# Shaping a nanobody against a tail fiber assembly protein

The target is a tail fiber assembly protein from Gammaproteobacteria, or possibly one domain of it. Its site is mostly helical, with hydrophobic residues beside a charged stretch.

Target: MKKPEFIEGLHPIIKWAEIRKYRDHLISETDWTQMPDAPLSSAQKTEFANYRQALRDVPNNAGDPDDVEWPEKPAI

Starting nanobody: EVQLVESGGGVVQPGGSLRLSCAASGFTISGRDMYWYRQAAGIERELIAAIFDRGETDYVDSVKGRFTISRDNSENTMYLQMNSLRAEDTGLYYCATPGEALRSPLHYYWGQGTLVTVSS

Co-folded model of the target and the binder:
């Protein structure tokens, strides 16, 4: 799934729906980091947990879907 | 072949009600975003209601509280219940769904439209 890029003429209702789908995609890509046997340090698990929380907050951080800023995924 | 067919349009008086249907074939509407648009004469099509892949709905302010979008997965059909109709609701009503490649109205699958006329 690609990061949303909005062309002119899309209604904000549709733009927000695309943002939420991409956010859910990014969260799902990191589900493995929350598993008990993930090969990650405690510090790395915390970094991904914070990243996942920042993702959940994305729809609340901008009033305009064109102003959404995406958190940076932690490096492994 | 993907096809959307609208029906249920007609002539009603202000304050009246209509229910529009959008019958889909060639794909399953369950788990897809589906939209209602309308077009008044001389104006671009405008989004009026959406039902999303997980069943959440949203509406533009001008129809909120008067229109209800829904779907019946067993009939593969989406509906628009329109209450408290006004003269400004007159227009062609289209159902649409996005394609896989581009998420723009130019690349949606569109029906042919059903005409709603609200006149005294």
């Amino acid at each position: 799934m690609k990061k949303p890029e909005f062309i002119e003429g899309l209604h904000p209702i549709i733009k927000w729906a695309e943002i939420r789908k991409y956010r859910d995609h990014l969260i799902s890509e990191t589900d493995w980091t929350q598993m008990p046997d993930a090969p990650l340090s405690s510090a790395q698990k915390t970094e991904f947990a914070n990243y996942r929380q920042a993702l959940r907050d994305v729809p609340n951080n901008a009033g305009d879907p064109d102003d959404v800023e995406w958190p940076e995924k932690p490096a492994i | 072949e993907v096809q959307l067919v609208e029906s249920g349009g007609g002539v009603v008086q202000p304050g009246g009600s209509l229910r529009l249907s959008c019958a889909a074939s060639g794909f399953t509407i369950s788990g897809r975003d589906m939209y209602w648009y309308r077009q008044a004469a001389g104006i671009e099509r405008e989004l009026i209601a959406a039902i999303f892949d997980r069943g959440e709905t949203d509406y533009v302010d001008s129809v909120k509280g008067r229109f209800t979008i829904s779907r019946d997965n067993s009939e593969n059909t989406m509906y628009l219940q329109m209450n408290s109709l006004r003269a400004e609701d007159t227009g062609l009503y289209y159902c649409a769904t996005p394609g896989e490649a581009l998420r723009s109205p130019l690349h949606y699958y569109w029906g042919q439209g059903t005409l709603v006329t609200v006149s005294s």

No experiments stand behind these structures or binding outcomes; all are predictions. Numbering is sequential along each chain, not an antibody scheme. Every mutation is made in the nanobody, on the best design so far, the incumbent.

## Tryptophan in place of Asp33, lysine in place of Arg103, methionine in place of Tyr108

Asp33 and Arg103 form salt bridges with target Lys21 and Glu18 respectively, while Tyr108 grazes target Leu10 and Ile14. What do these mutations do to binding?

They greatly impair predicted binding, and no reliable pose emerges. Disturbing both bridges may be responsible.

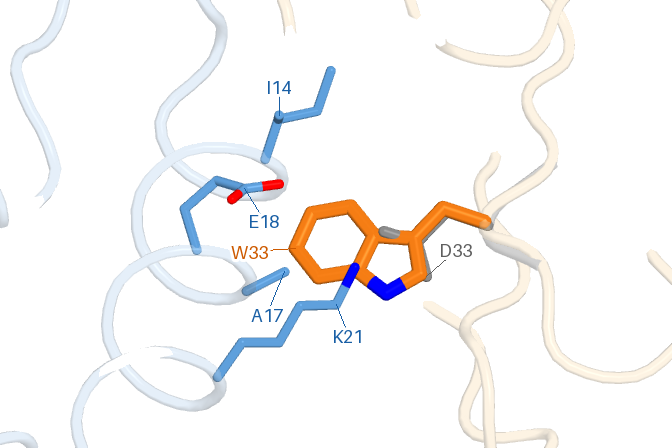
Tryptophan (orange) in place of Asp33 (gray), overlaid on the earlier pose, with target Glu18 and Lys21 (blue). Each close-up shows one of several predicted models, with close polar atoms joined by dashes; only those that persist from model to model count as bonds in the text.

## Tryptophan in place of Ala50

Ala50, in CDR2, lightly touches target Ile13. How does tryptophan change binding?

It sharply erodes modelled binding. No convincing pose remains, perhaps because the ring crowds this interface.

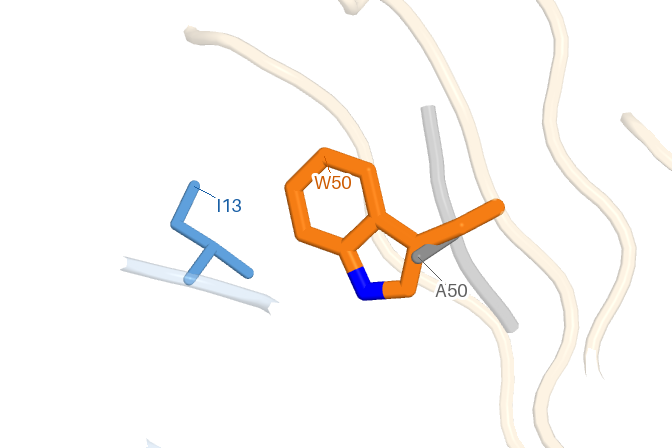
Tryptophan in place of Ala50, with target Ile13.

## Phenylalanine in place of Arg103

Arg103, in CDR3, pairs with target Glu18 but lies near the target's like-charged Lys21. Does phenylalanine weaken or strengthen binding?

Neither; the prediction is steady, and the incumbent stays. The ring rests against target Phe6 and Glu18, possibly offsetting the lost bridge.

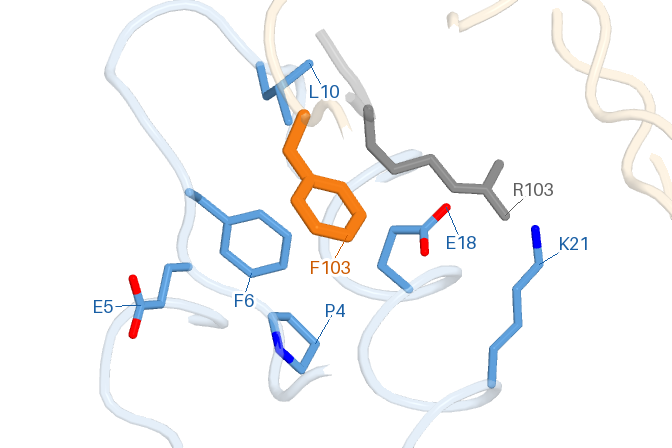
Phenylalanine in place of Arg103, with target Phe6, Glu18 and Lys21.

## Lysine in place of Arg32, glutamate in place of Asp53, lysine in place of Arg103

Arg32 has no lasting contact, Asp53 grazes target Lys21, and Arg103 bridges to target Glu18. Would you regret ordering this variant?

Not really; expected binding is about unchanged, though the variant is not kept. Glu53 bridges to target Lys21 while Lys103 leaves target Glu18, perhaps an even trade.

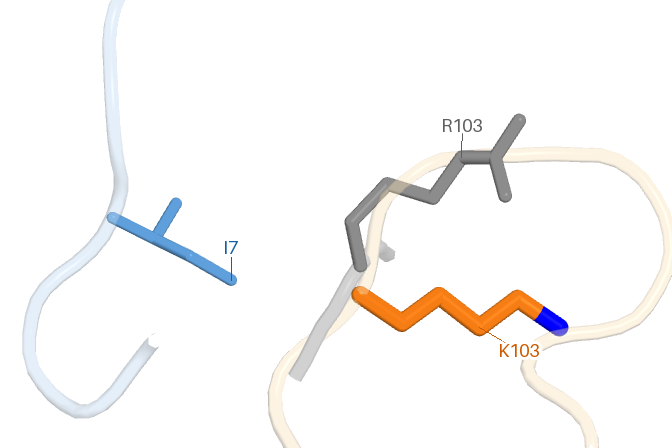
Lysine in place of Arg103, overlaid in the new pose, with target Ile7.

## Tyrosine in place of Asp33, serine in place of Asp53, asparagine in place of Asp58

Asp33 pairs with target Lys21, Asp53 grazes it, and Asp58 lies against target Ile13. What does removing three acids do?

It severely impairs predicted binding, leaving no dependable pose. Lost negative charge may matter, but no mutation is isolated.

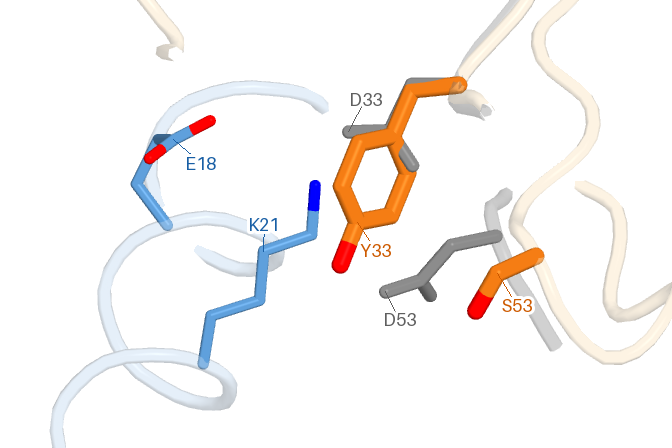
Tyrosine and serine in place of Asp33 and Asp53, on the earlier pose, with target Glu18 and Lys21.

## Serine in place of Asp53, glycine in place of Arg103, leucine in place of Tyr108

Asp53 and Tyr108 make only glancing contacts, while Arg103 pairs with target Glu18. How does binding change?

Computed binding erodes, and the pose is uncertain. Glycine offers no replacement contact and may loosen CDR3.

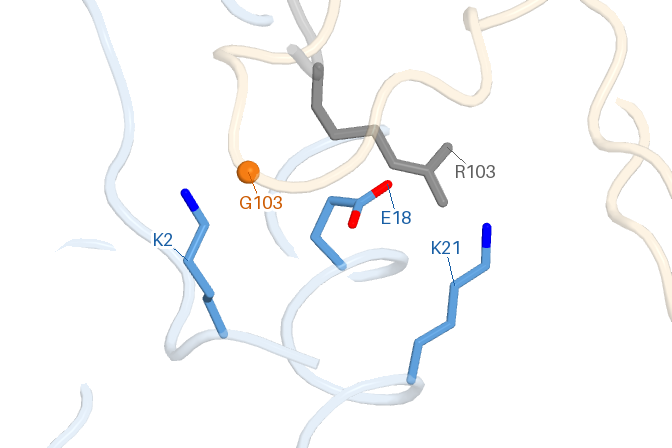
Glycine in place of Arg103, on the earlier pose, with target Glu18 and Lys21.

## Tryptophan in place of Asp53, tyrosine in place of Arg54, lysine in place of Ser104

Asp53 grazes target Lys21, Arg54 bridges to target Asp24, and Ser104 meets target Ile7. Does binding weaken or strengthen?

It is predicted to weaken greatly, with no trustworthy pose. Two adjacent aromatics may overfill CDR2.

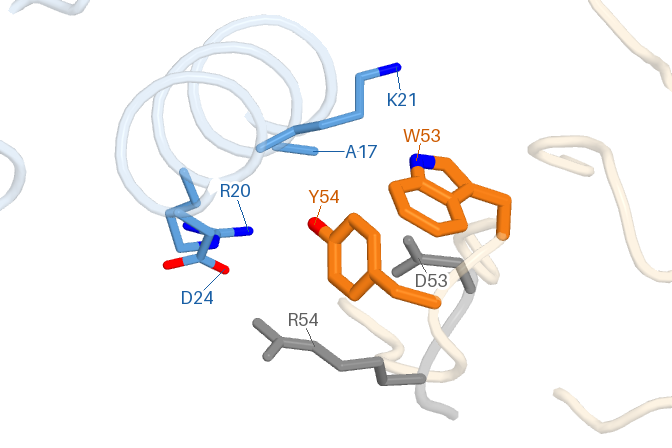
Tryptophan and tyrosine in place of Asp53 and Arg54, with target Arg20, Lys21 and Asp24.

## Serine in place of Thr57

Thr57, in CDR2, makes no consistent target contact. Would serine be a regrettable order?

Not really; predicted binding holds, and the incumbent stays. Serine finds no partner either, so the lost methyl group seems unimportant.

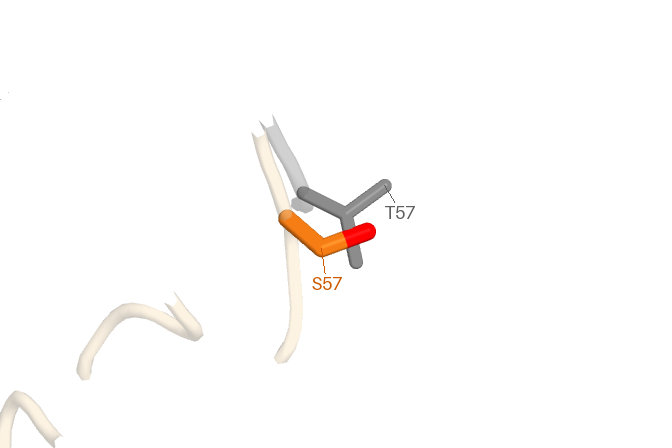
Serine in place of Thr57, with no target residue nearby.

## Serine in place of Asp33

Asp33, in CDR1, bridges to target Lys21 but sits near the target's acidic Glu18. What does serine do to binding?

It enhances predicted binding, and this variant becomes the incumbent. Ser33 has no stable contact, but Phe52 gains target Ile14, Arg54 meets target Lys21, and Glu56 bridges to target Arg20. Val60 and Arg103 lose some packing. A small neutral residue probably relieves repulsion without the bulk of tryptophan or tyrosine.

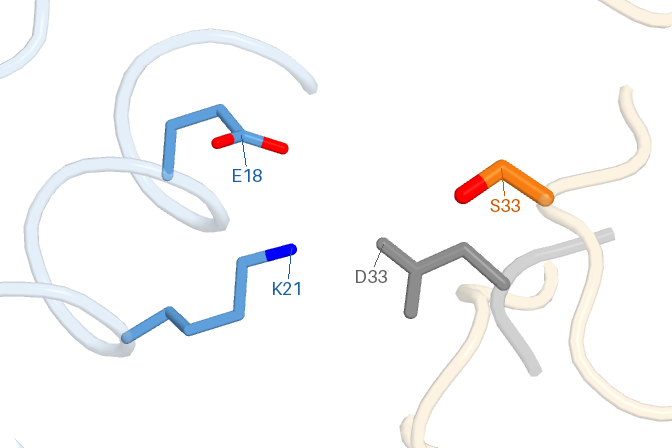
Serine in place of Asp33, with target Glu18 and Lys21.

## Serine in place of Asp53, aspartate in place of Arg54, methionine in place of Asp58

Asp53 now bridges to target Lys21 and Arg54 to target Asp24, while Asp58 rests on target Ile13. How do these mutations change binding?

They erode modelled binding badly. Without a reliable pose, contacts cannot say which is responsible.

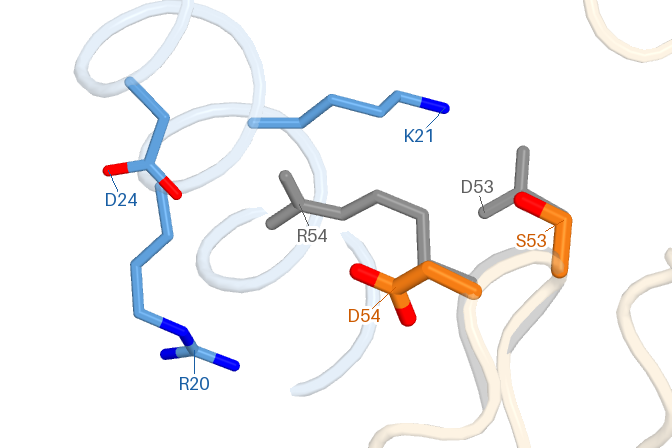
Serine and aspartate in place of Asp53 and Arg54, on the earlier pose, with target Arg20, Lys21 and Asp24.

## Serine in place of Asp53, aspartate in place of Arg54, leucine in place of Tyr108

Asp53 and Arg54 hold those same bridges, and Tyr108 skims target Leu10 and Ile14. Does this combination weaken or strengthen binding?

It strengthens predicted binding and becomes the incumbent. The pose shifts: Ser53 hydrogen-bonds to target Asp24, Asp54 bridges to target Arg20 and Arg23, and Phe52 trades target Ile14 for Trp16 and Arg20. Leu108 has no lasting contact. Pairing an acid with two arginines plausibly helps, though no mutation earns sole credit.

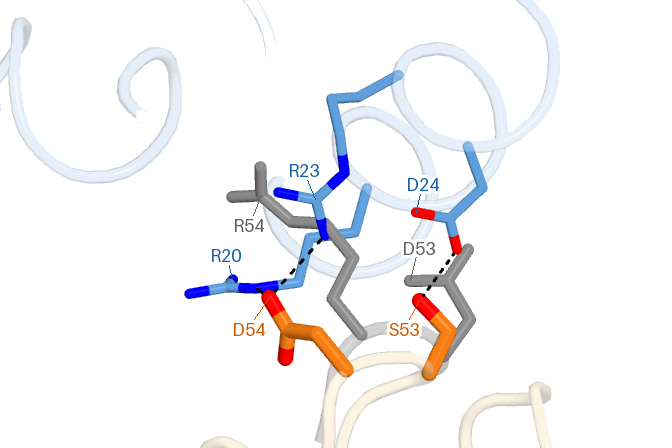
Serine and aspartate in place of Asp53 and Arg54, overlaid in the new pose, with target Arg20, Arg23 and Asp24.

## Glutamine in place of Ser33, glycine in place of Phe52, asparagine in place of Asp54

Ser33 grazes target Ala17, Phe52 covers target Ile13, Trp16, Ala17 and Arg20, and Asp54 holds both arginines. Would you regret this order?

Probably; expected binding gets far worse, with no settled pose. Losing both ring and charge likely removes key anchors.

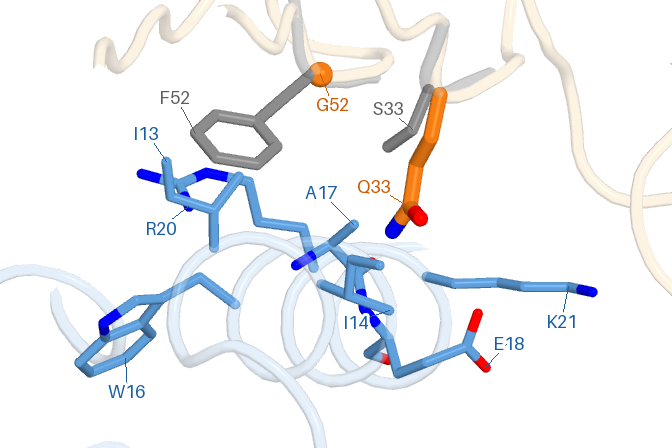
Glutamine and glycine in place of Ser33 and Phe52, on the earlier pose, with target Ile13, Trp16 and Ala17.

## Aspartate in place of Ser53, aspartate in place of Gly99, lysine in place of Arg103

Ser53 hydrogen-bonds to target Asp24, Gly99 lacks a partner, and Arg103 now skims target Met1 and Lys2. What happens to binding?

Predicted binding is heavily impaired, and no pose is dependable. In the shifted arrangement, Asp53 may repel target Asp24.

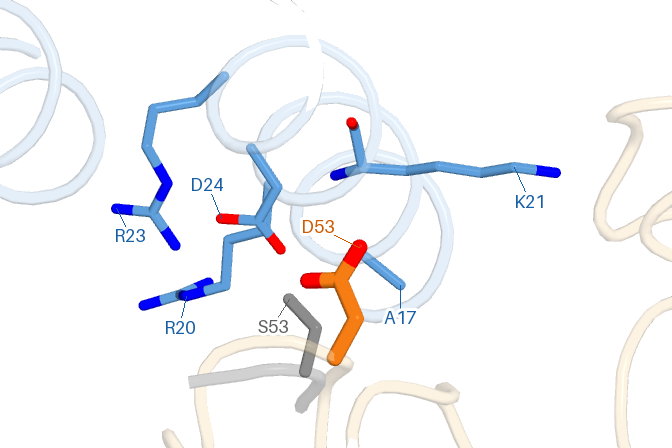
Aspartate in place of Ser53, on the earlier pose, with target Lys21 and Asp24.

## Isoleucine in place of Phe52, leucine in place of Glu56, aspartate in place of Pro105

Phe52 lies across the target helix, Glu56 grazes target Arg20, and Pro105 has no persistent contact. How does binding respond?

Computed binding erodes steeply, without a credible pose. Isoleucine may be unable to replace the broad ring.

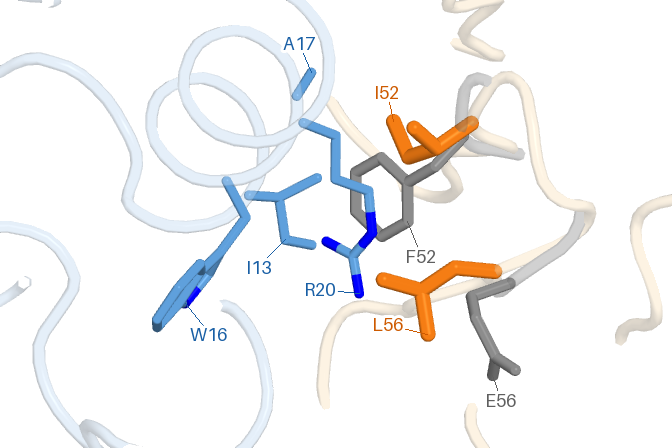
Isoleucine and leucine in place of Phe52 and Glu56, on the earlier pose, with target Trp16 and Arg20.

## Tryptophan in place of Ala50, isoleucine in place of Phe52, tyrosine in place of Arg103

Ala50 grazes target Ile13, Phe52 covers the helix, and Arg103 brushes the target's N-terminus. Is binding weaker or stronger?

Weaker, by prediction. Trp50 packs against target Ile13 in a shifted pose, but Ile52 only skims target Ala17, Tyr103 lacks a partner, and Ser53 loses its hydrogen bond. The new packing apparently cannot cover the losses.

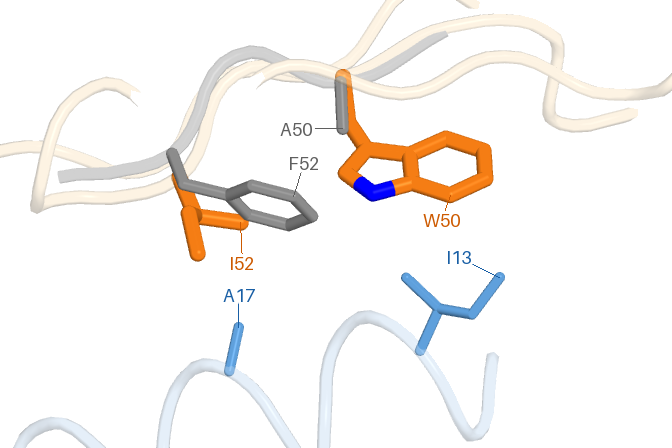
Tryptophan and isoleucine in place of Ala50 and Phe52, overlaid in the new pose, with target Ile13 and Ala17.

## Methionine in place of Asp58

Asp58, in CDR2, sits against target Ile13. Would you regret ordering methionine?

Probably; modelled binding gets much worse, and no reliable pose remains. Contacts do not explain why a hydrophobic residue fails beside isoleucine, but this mutation may also have sunk the earlier variant carrying it.

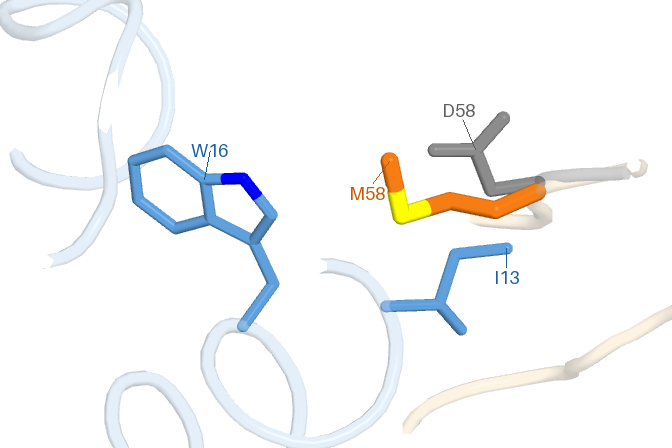
Methionine in place of Asp58, on the earlier pose, with target Ile13 and Trp16.

## Aspartate in place of Gly55, aspartate in place of Gly99, lysine in place of Arg103

Neither glycine keeps a target contact, and Arg103 brushes target Met1 and Lys2. What do these mutations do?

They enhance predicted binding and are carried forward. None makes a steady contact, though Leu106 gains target Leu10 and Tyr35 loses target Ala17. The effect may be indirect, through loop shape or charge. Asp99 and Lys103 fare badly alongside Asp53, which now looks the likelier culprit there.

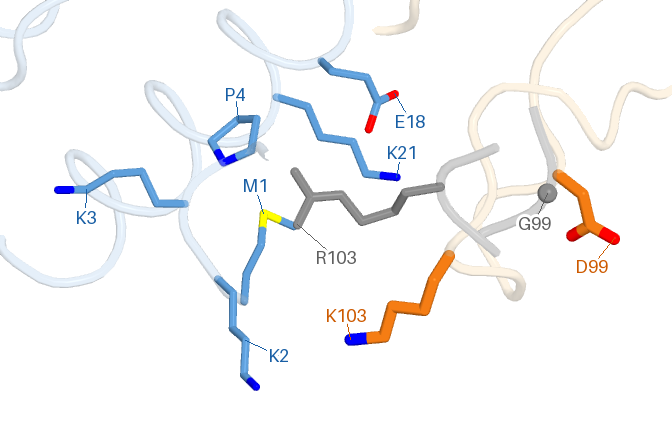
Aspartate and lysine in place of Gly99 and Arg103, with target Met1, Lys2, Glu18 and Lys21.

## Aspartate in place of His107

His107, in CDR3, has no regular target partner. How does aspartate change binding?

It leaves expected binding about as is, so the incumbent stays. Asp107 also lacks a partner, which probably explains this.

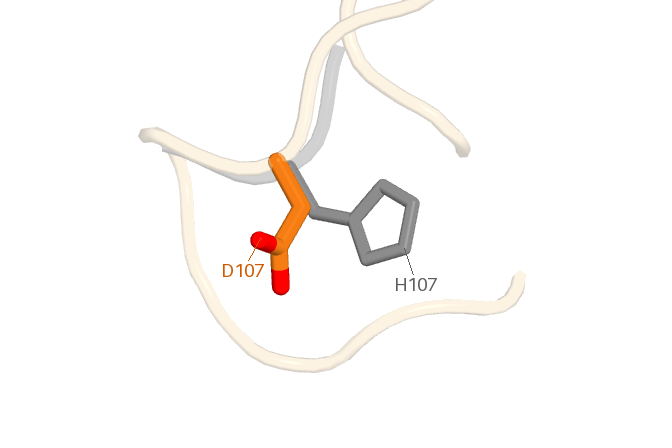
Aspartate in place of His107, with no target residue nearby.

## What this target wants

The best design carries Ser33, Ser53, Asp54, Asp55, Asp99, Lys103 and Leu108. It has a confidently modelled interface and is predicted to bind far better than the start.

Final nanobody: EVQLVESGGGVVQPGGSLRLSCAASGFTISGRSMYWYRQAAGIERELIAAIFSDDETDYVDSVKGRFTISRDNSENTMYLQMNSLRAEDTGLYYCATPDEALKSPLHLYWGQGTLVTVSS

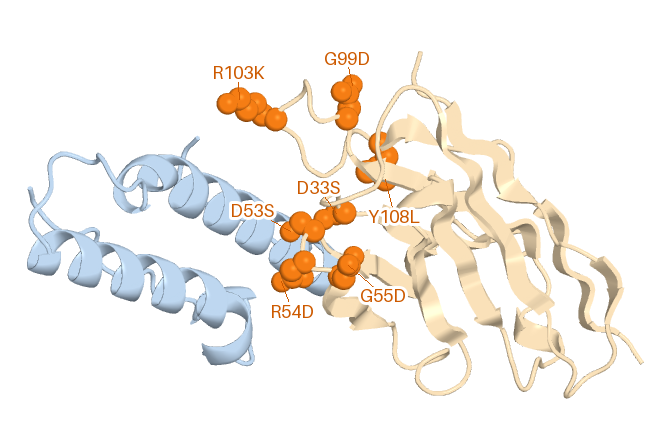
The final complex, with the target pale blue, the nanobody pale orange and mutated side chains as orange spheres.

The predictions favor an aromatic ring at binder position 52, spanning target Ile13, Trp16, Ala17 and Arg20. Hydrophobic residues extend the packing: framework Leu47 on target His11, Ile13 and Ile14, Pro105 on target Ile14 and Glu18, and Leu106 on target Leu10. Polar partners meet the charged stretch: Ser53 with target Asp24, Asp54 with target Arg20 and Arg23, and Glu100 with target Lys21.

They also favor keeping binder position 33 small and neutral and retaining Asp58. They argue against tryptophan at 50 and methionine at 58 and, less certainly because the mutations come in groups, against losing the ring at 52 or placing an acid at 53 beside Asp54.